Student: How can a binder cover an exposed greasy patch while also satisfying the charges and backbone groups around it? That is the problem at this site on a thioredoxin domain-containing protein from Eubacteriales.

The target sequence is: MGEKTTITIENKEQYEQLIMEKDPVILYFSSLNCNVCQAVFPKLMTLVNDYSIPVAKINVDEQLEIAGQSLVFTVPTILIMYEGKEVLRESRFIDFSNIARTLEFVFCNNIQ

The starting minibinder, 77 residues long, is: NNLTKEERRERGKYEIRLMIKIVLERLKNPEKRKETVKIIREYYLEFLKNTAKNDPELKKEAKRVYKIFQKRVKALQ

Tutor: The target offers nonpolar Val60, Leu64, Leu71, Phe73 and Val75 alongside charged Asp61, Glu65 and Arg92, and the binder meets them with two helices. All structures here are models, and the effects on binding are computed from them, not measured.

Student: What does Arg26Phe do in the binder's first helix?

Tutor: Computed binding goes down sharply. Arg26 hydrogen-bonds to the backbone of target Gly68 and rests against target Leu71, whereas the variant has no reliable modelled placement. A rigid ring may fit poorly so near the target backbone.

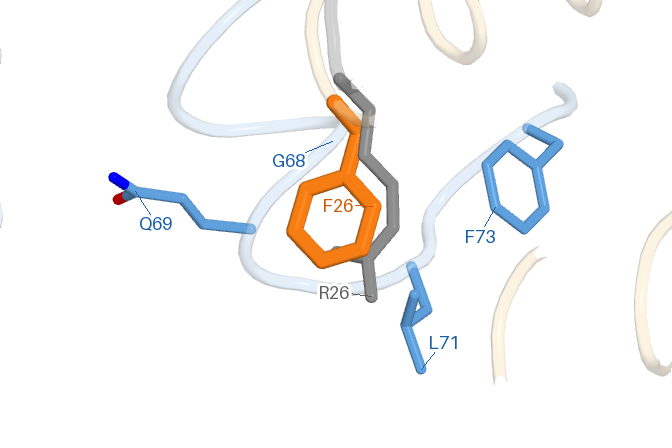
Arg26Phe, with the old side chain gray, the new one orange, and target Gly68, Gln69, Leu71 and Phe73 blue. Only one of the repeated predictions is pictured each time, with dashes for its possible hydrogen bonds; some don't hold up in repeat predictions, and the text doesn't count them.

Student: And Tyr43His, in the second helix?

Tutor: Computed binding stays about level, so the start remains the best design so far. The tyrosine only grazes target Arg92 and the histidine only grazes target Phe73, suggesting that neither contributes much.

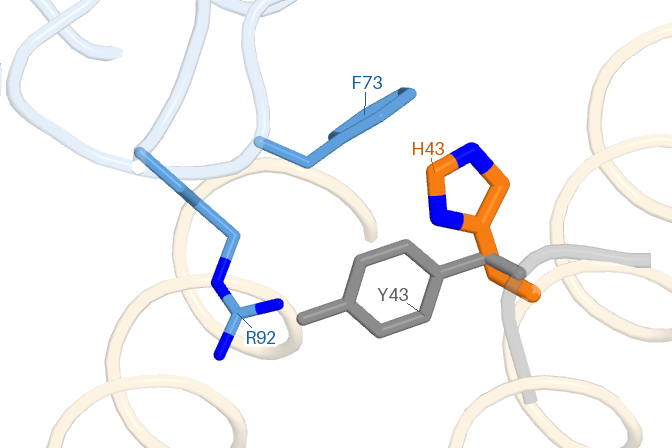
Tyr43His with target Phe73 and Arg92.

Student: What about Glu25Trp, in the first helix?

Tutor: Computed binding goes up, making this the best design so far. Glu25 lies against target Leu64 and near the like charge of target Glu65. Tryptophan instead hydrogen-bonds to Glu65 and covers target Gly68 and Gln69. Less repulsion and broader coverage probably outweigh the loss of binder Lys21's salt bridge to target Asp61.

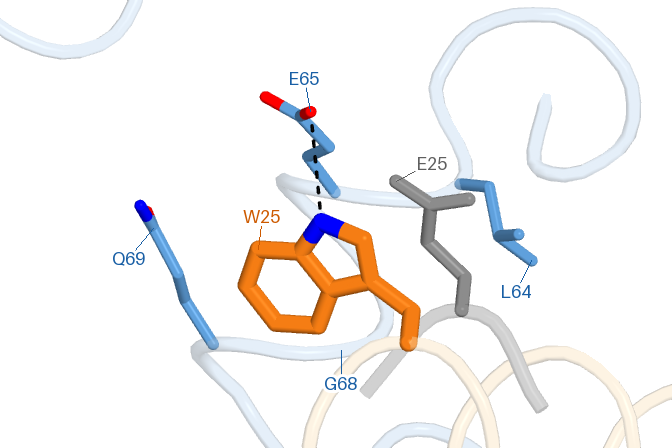
Glu25Trp with target Leu64, Glu65, Gly68 and Gln69.

Student: How does Tyr14Thr + Met19Phe + Ile22Val + Trp25Lys compare?

Tutor: It sends computed binding far down. Thr14 loses the tyrosine's contacts with target Asp61 and Val75. Val22 keeps target Ala67 and Phe73 but no longer reaches Leu64 or Gly68, and Lys25 meets only Leu64. Phe19 touches Phe73 as methionine does. The first helix seems to lose coverage, though no single swap can be blamed.

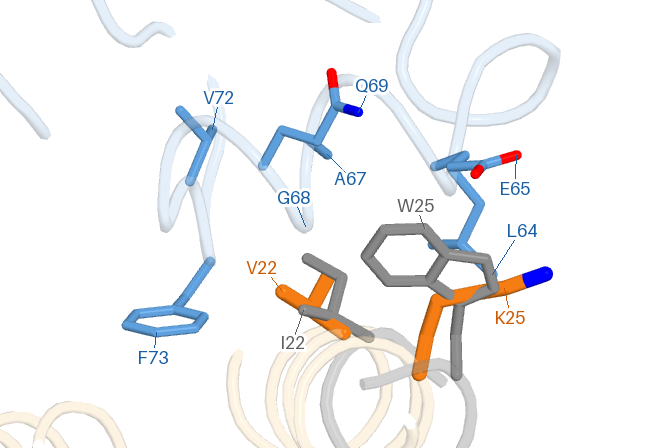
Ile22Val + Trp25Lys with target Leu64, Glu65, Ala67, Gly68 and Phe73.

Student: What happens with Arg26Gly?

Tutor: Computed binding goes down steeply, and no dependable pose emerges. Glycine has no side chain to replace arginine's contacts with target Gly68 and Leu71, and its flexibility may also loosen the helix.

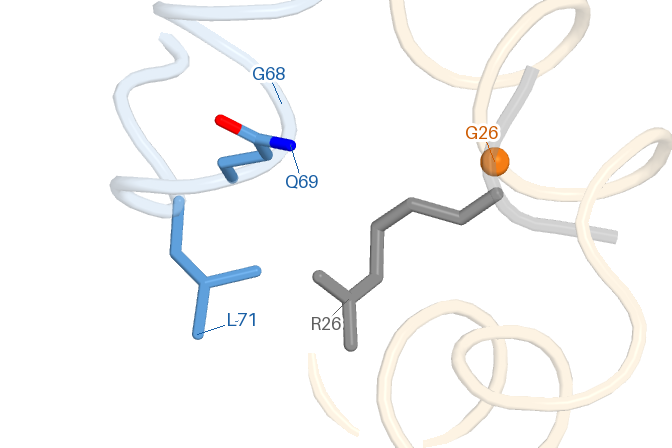
Arg26Gly with target Gly68, Gln69 and Leu71.

Student: And Tyr43Leu?

Tutor: Computed binding goes up, and Leu43 joins Trp25 in the best design so far. Both tyrosine and leucine touch target Phe73 here, but binder Asn50 and Thr51 now reach target Arg92, while some contacts elsewhere lapse. Leucine may let the second helix settle more comfortably than a ring does.

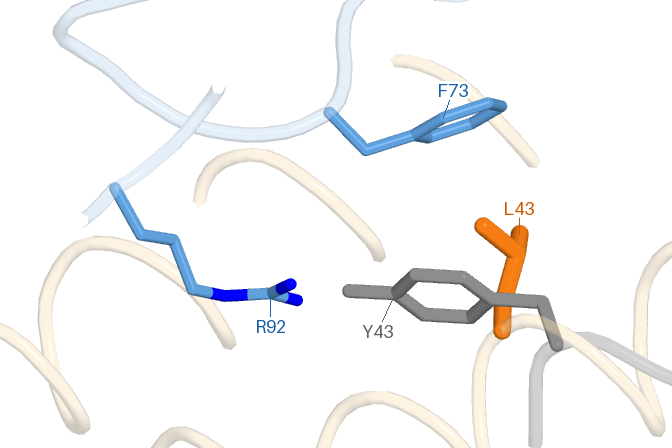
Tyr43Leu with target Phe73 and Arg92.

Student: What if Trp25Glu puts the starting glutamate back?

Tutor: Computed binding goes down, so the tryptophan stays. It lies against target Glu65 and Gly68, whereas glutamate trades Gly68 for target Leu64 and again sets a negative charge beside Glu65. This agrees with the earlier comparison, and repulsion is a likely part of the cost.

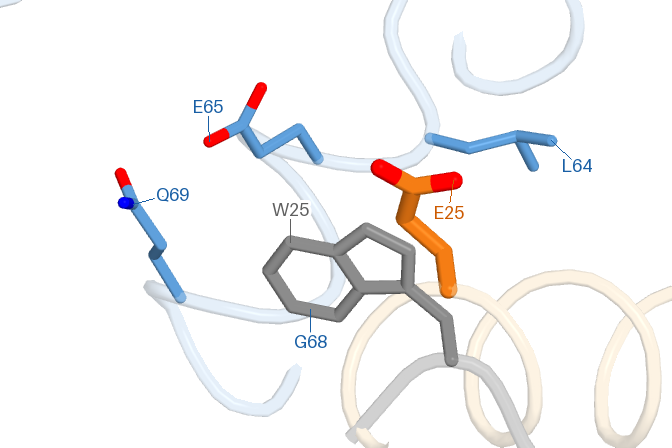
Trp25Glu with target Leu64, Glu65, Gly68 and Gln69.

Student: What comes of Glu7Lys + Tyr14Lys + Glu15His + Leu43Val?

Tutor: Computed binding goes down a long way. His15 loses glutamate's salt bridge to target Arg92 and hydrogen bond to target Thr74. Lys14 trades target Ser31, Asp61 and Val75 for the backbone of Asn33. Position 43 still meets target Phe73, and position 7 has no lasting contact either way. The lost polar pairings are plausible causes, but these swaps are not separated.

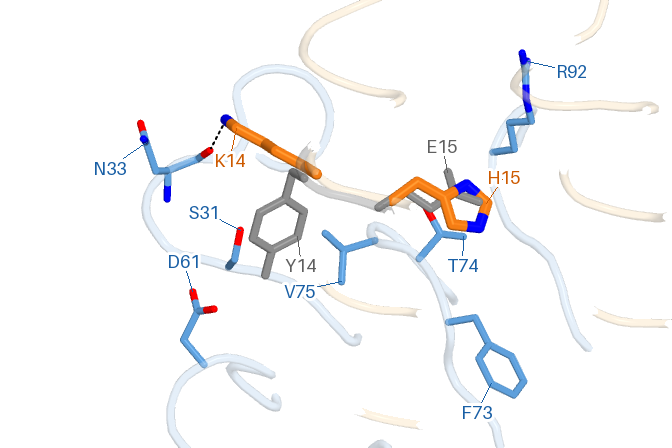
Tyr14Lys + Glu15His with target Ser31, Asn33, Asp61, Thr74, Val75 and Arg92.

Student: How does Leu18Phe + Arg26Pro fare?

Tutor: This pair takes computed binding far down. Phe18 keeps leucine's contacts with target Val60 and Phe73 but misses Thr74. Pro26 touches target Gly68, Leu71 and Phe73, yet cannot donate arginine's hydrogen bond. Proline may distort this part of the first helix, though the larger ring at 18 could also matter.

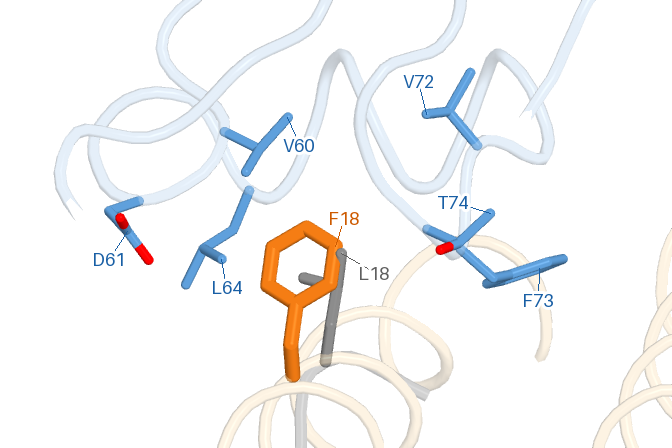
Leu18Phe with target Val60, Phe73 and Thr74.

Student: What about Glu35Gln, in the binder's loop?

Tutor: Computed binding goes down by a wide margin. Glutamate only brushes target Leu71, while glutamine sits against it. Elsewhere, binder Arg11 approaches the like charge of target Arg92, and a few contacts come and go. The local contacts do not explain so large a fall.

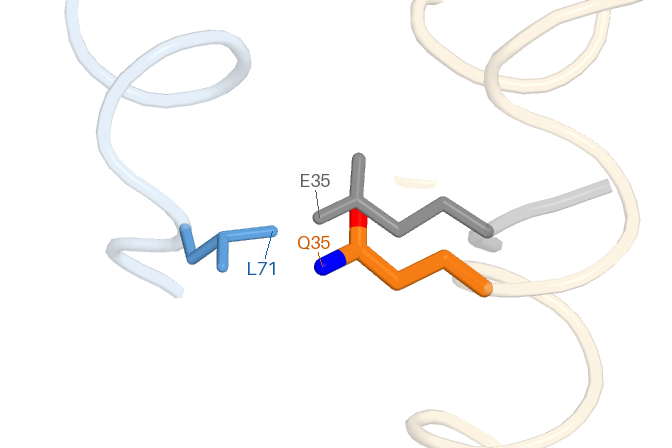
Glu35Gln with target Leu71.

Student: And Leu18Glu?

Tutor: Here computed binding goes down heavily. Leu18 lies against target Val60, Phe73 and Thr74. Glutamate gives up that packing and sits near negatively charged target Asp61, which also loses its hydrogen bond from binder Tyr14. A charge probably suits this greasy spot poorly, especially with a like charge next door.

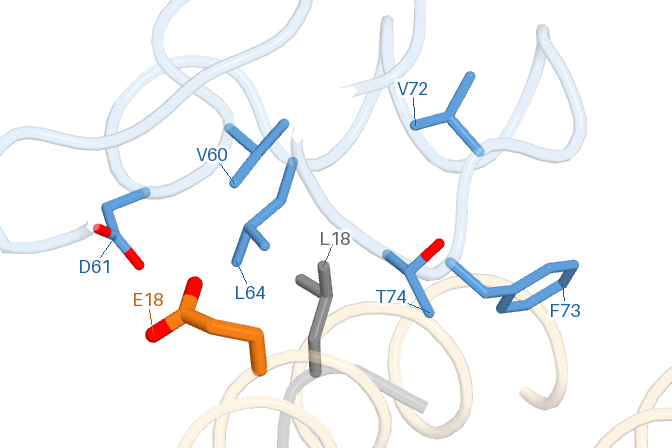
Leu18Glu with target Val60, Asp61, Phe73 and Thr74.

Student: What does Arg11Leu + Ile39Glu do?

Tutor: It brings computed binding down sharply. In the first helix, position 11 moves from target Val36 to target Arg92. In the second, isoleucine's contact with target Phe73 gives way to glutamate against target Leu71. Placing a charge on that nonpolar surface may be costly, but either swap could be responsible.

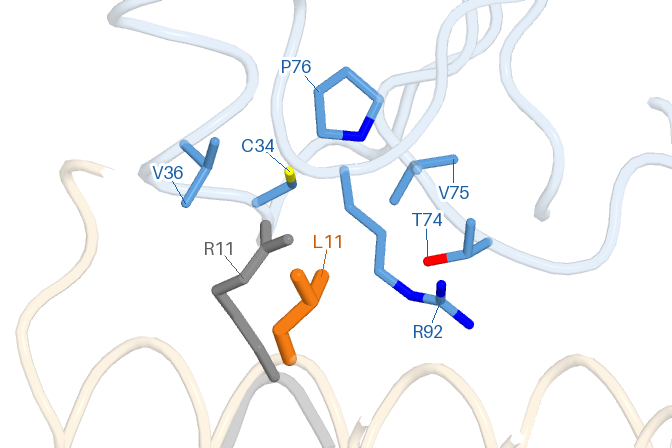
Arg11Leu with target Val36 and Arg92.

Student: How does Leu18Val compare?

Tutor: Computed binding goes down, though less than with glutamate. Valine only skims target Val60, Phe73 and Val75, where leucine sits firmly against Val60, Phe73 and Thr74. Being nonpolar seems insufficient here, as the side chain also needs reach.

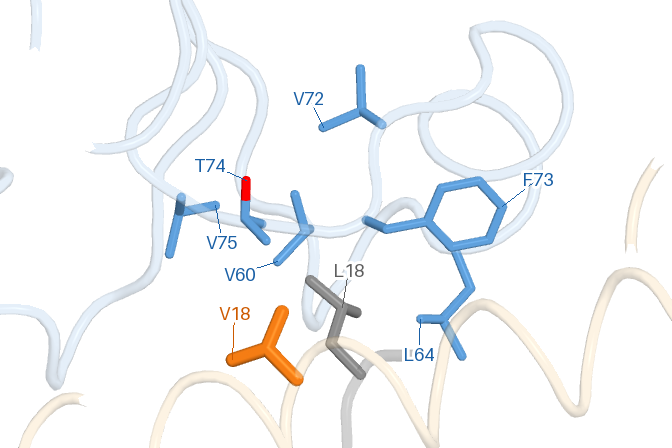
Leu18Val with target Val60, Phe73, Thr74 and Val75.

Student: What happens with Val23Gly + Arg26Ala?

Tutor: Computed binding goes up, and both swaps enter the best design so far. Position 23 hardly meets target Phe73 before or after. Ala26 gives up arginine's hydrogen bond, but the binder shifts and the methyl group rests against target Gly68 and Phe73. Binder Tyr14 also gains a hydrogen bond to target Ser31.

So arginine is not essential at 26. Alanine is small and favors a helix, which may allow a close approach that phenylalanine, glycine and proline do not. Its effect cannot be separated from that of Gly23, however.

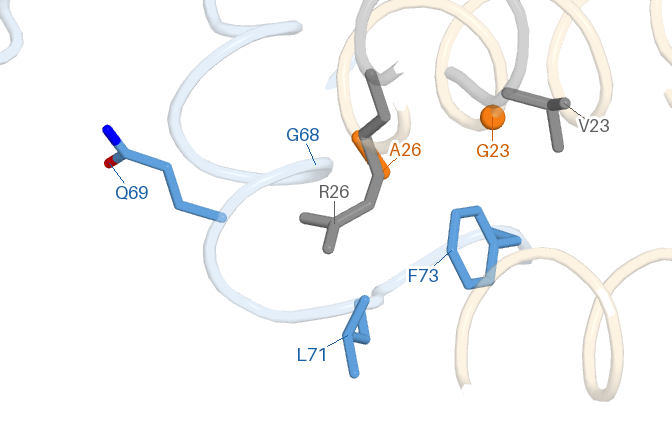
Val23Gly + Arg26Ala with target Gly68, Gln69, Leu71 and Phe73.

Student: And Tyr14Asn + Ala26His?

Tutor: Computed binding goes far down, and the variant cannot be placed with any certainty. Tyr14 hydrogen-bonds to target Ser31 and Asp61, which the shorter asparagine may not reach. Histidine may also crowd the spot where Ala26 meets target Gly68 and Phe73. Without a trustworthy pose, both ideas are tentative.

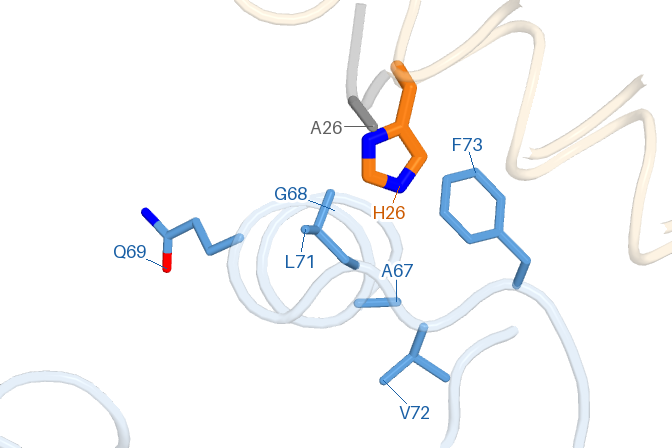
Ala26His with target Gly68, Leu71 and Phe73.

Student: What comes of Ile22Ser + Trp25Glu + Glu35Tyr + Ile39Pro?

Tutor: Computed binding goes up, so all four swaps are carried forward. Ile22 lies against target Ala67, Val72 and Phe73, whereas serine keeps Phe73 and hydrogen-bonds to the backbone of target Gly68 and Val72. Glu25 retains tryptophan's contacts with target Leu64 and Glu65, and its own backbone bonds to target Gln69. Tyr35 meets target Leu71 as glutamate does, while Pro39 loses isoleucine's contact with Leu71 and only grazes Phe73.

The new hydrogen bonds may pay for the lost packing, but no swap can take the credit alone. Trp25Glu by itself lowers computed binding in an earlier design, so its companions may offset its cost or change its surroundings.

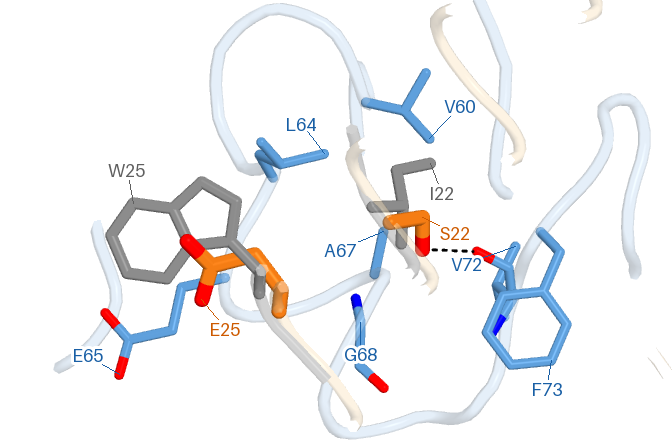
Ile22Ser + Trp25Glu with target Leu64, Glu65, Gly68, Val72 and Phe73.

Student: How does Asn29His + Leu43Phe fare?

Tutor: It sends computed binding down steeply. In the loop, His29 keeps asparagine's hydrogen bond to target Gln69 and adds packing there, but the backbone bond from binder Glu25 disappears. Leu43 touches target Phe73 and Thr74, while phenylalanine touches Thr74 and Arg92. Leaving Phe73 fits the idea that a ring sits less well at 43, although His29 may share the blame.

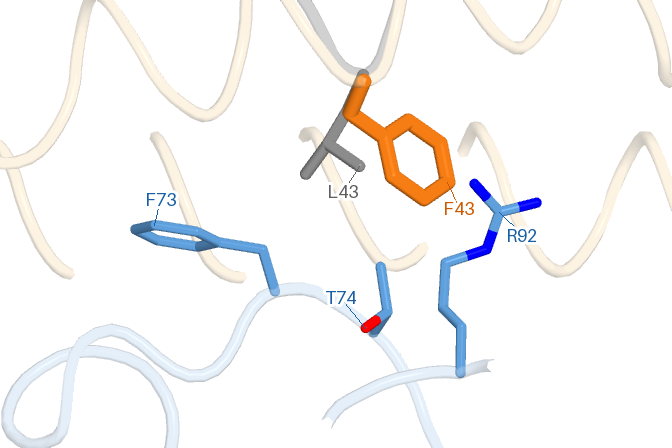
Leu43Phe with target Phe73, Thr74 and Arg92.

Student: What about Tyr14Glu + Leu18Arg + Gly23Val + Tyr35Lys?

Tutor: Computed binding goes down greatly, with no reliable pose to inspect. Glutamate would put a like charge where Tyr14 bonds to target Asp61. Arginine and lysine would bring charges to where Leu18 covers target Val60 and Val75 and Tyr35 covers target Leu71. Valine at 23 would add bulk near target Phe73. Any of these could contribute.

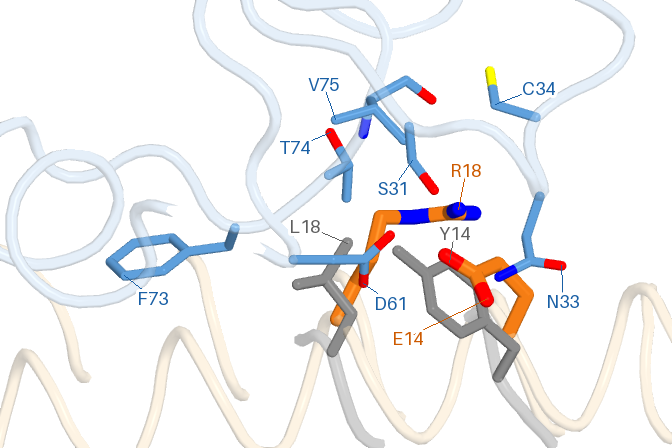
Tyr14Glu + Leu18Arg laid onto the earlier design's pose, with target Ser31, Asn33, Asp61 and Val75.

Student: Which design comes out best overall?

Tutor: The one that takes in Ile22Ser + Trp25Glu + Glu35Tyr + Ile39Pro. Its computed binding is far above the start's, and its interface is predicted with confidence. With position 25 back at glutamate, it differs from the start by Ile22Ser + Val23Gly + Arg26Ala + Glu35Tyr + Ile39Pro + Tyr43Leu.

Its sequence is: NNLTKEERRERGKYEIRLMIKSGLEALKNPEKRKYTVKPIRELYLEFLKNTAKNDPELKKEAKRVYKIFQKRVKALQ

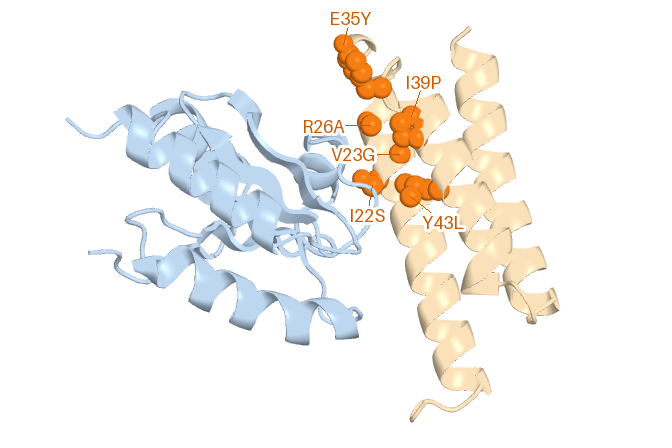
The whole final complex, with the target pale blue, the binder pale orange, and side chains that differ from the start as orange spheres.

Student: So what does this target want from a binder?

Tutor: The predictions favor well-sized nonpolar side chains over the greasy patch. Binder Leu18 reaches target Val60 and Val75, while binder Ala26, Thr36, Ile40 and Leu43 gather around target Phe73, and binder Tyr35 covers target Leu71. Close to the target backbone at Gly68 and Val72, they favor the small binder residues Ser22 and Ala26, though each is supported only in combination with other swaps.

Around the rim, the favored design supplies polar partners. Binder Tyr14 bonds to target Ser31 and Asp61, binder Asn29 and Lys32 bond to target Gln69, and binder Glu46 pairs with target Arg92. At binder position 25, tryptophan beats glutamate in single swaps, even though the best design carries glutamate.

The predictions disfavor a shorter or negatively charged side chain at 18, phenylalanine or glycine at 26, and glutamine at 35, and they prefer leucine to a ring at 43. Every variant that replaces Tyr14 also fares badly, though always alongside other swaps, so keeping it is the cautious choice.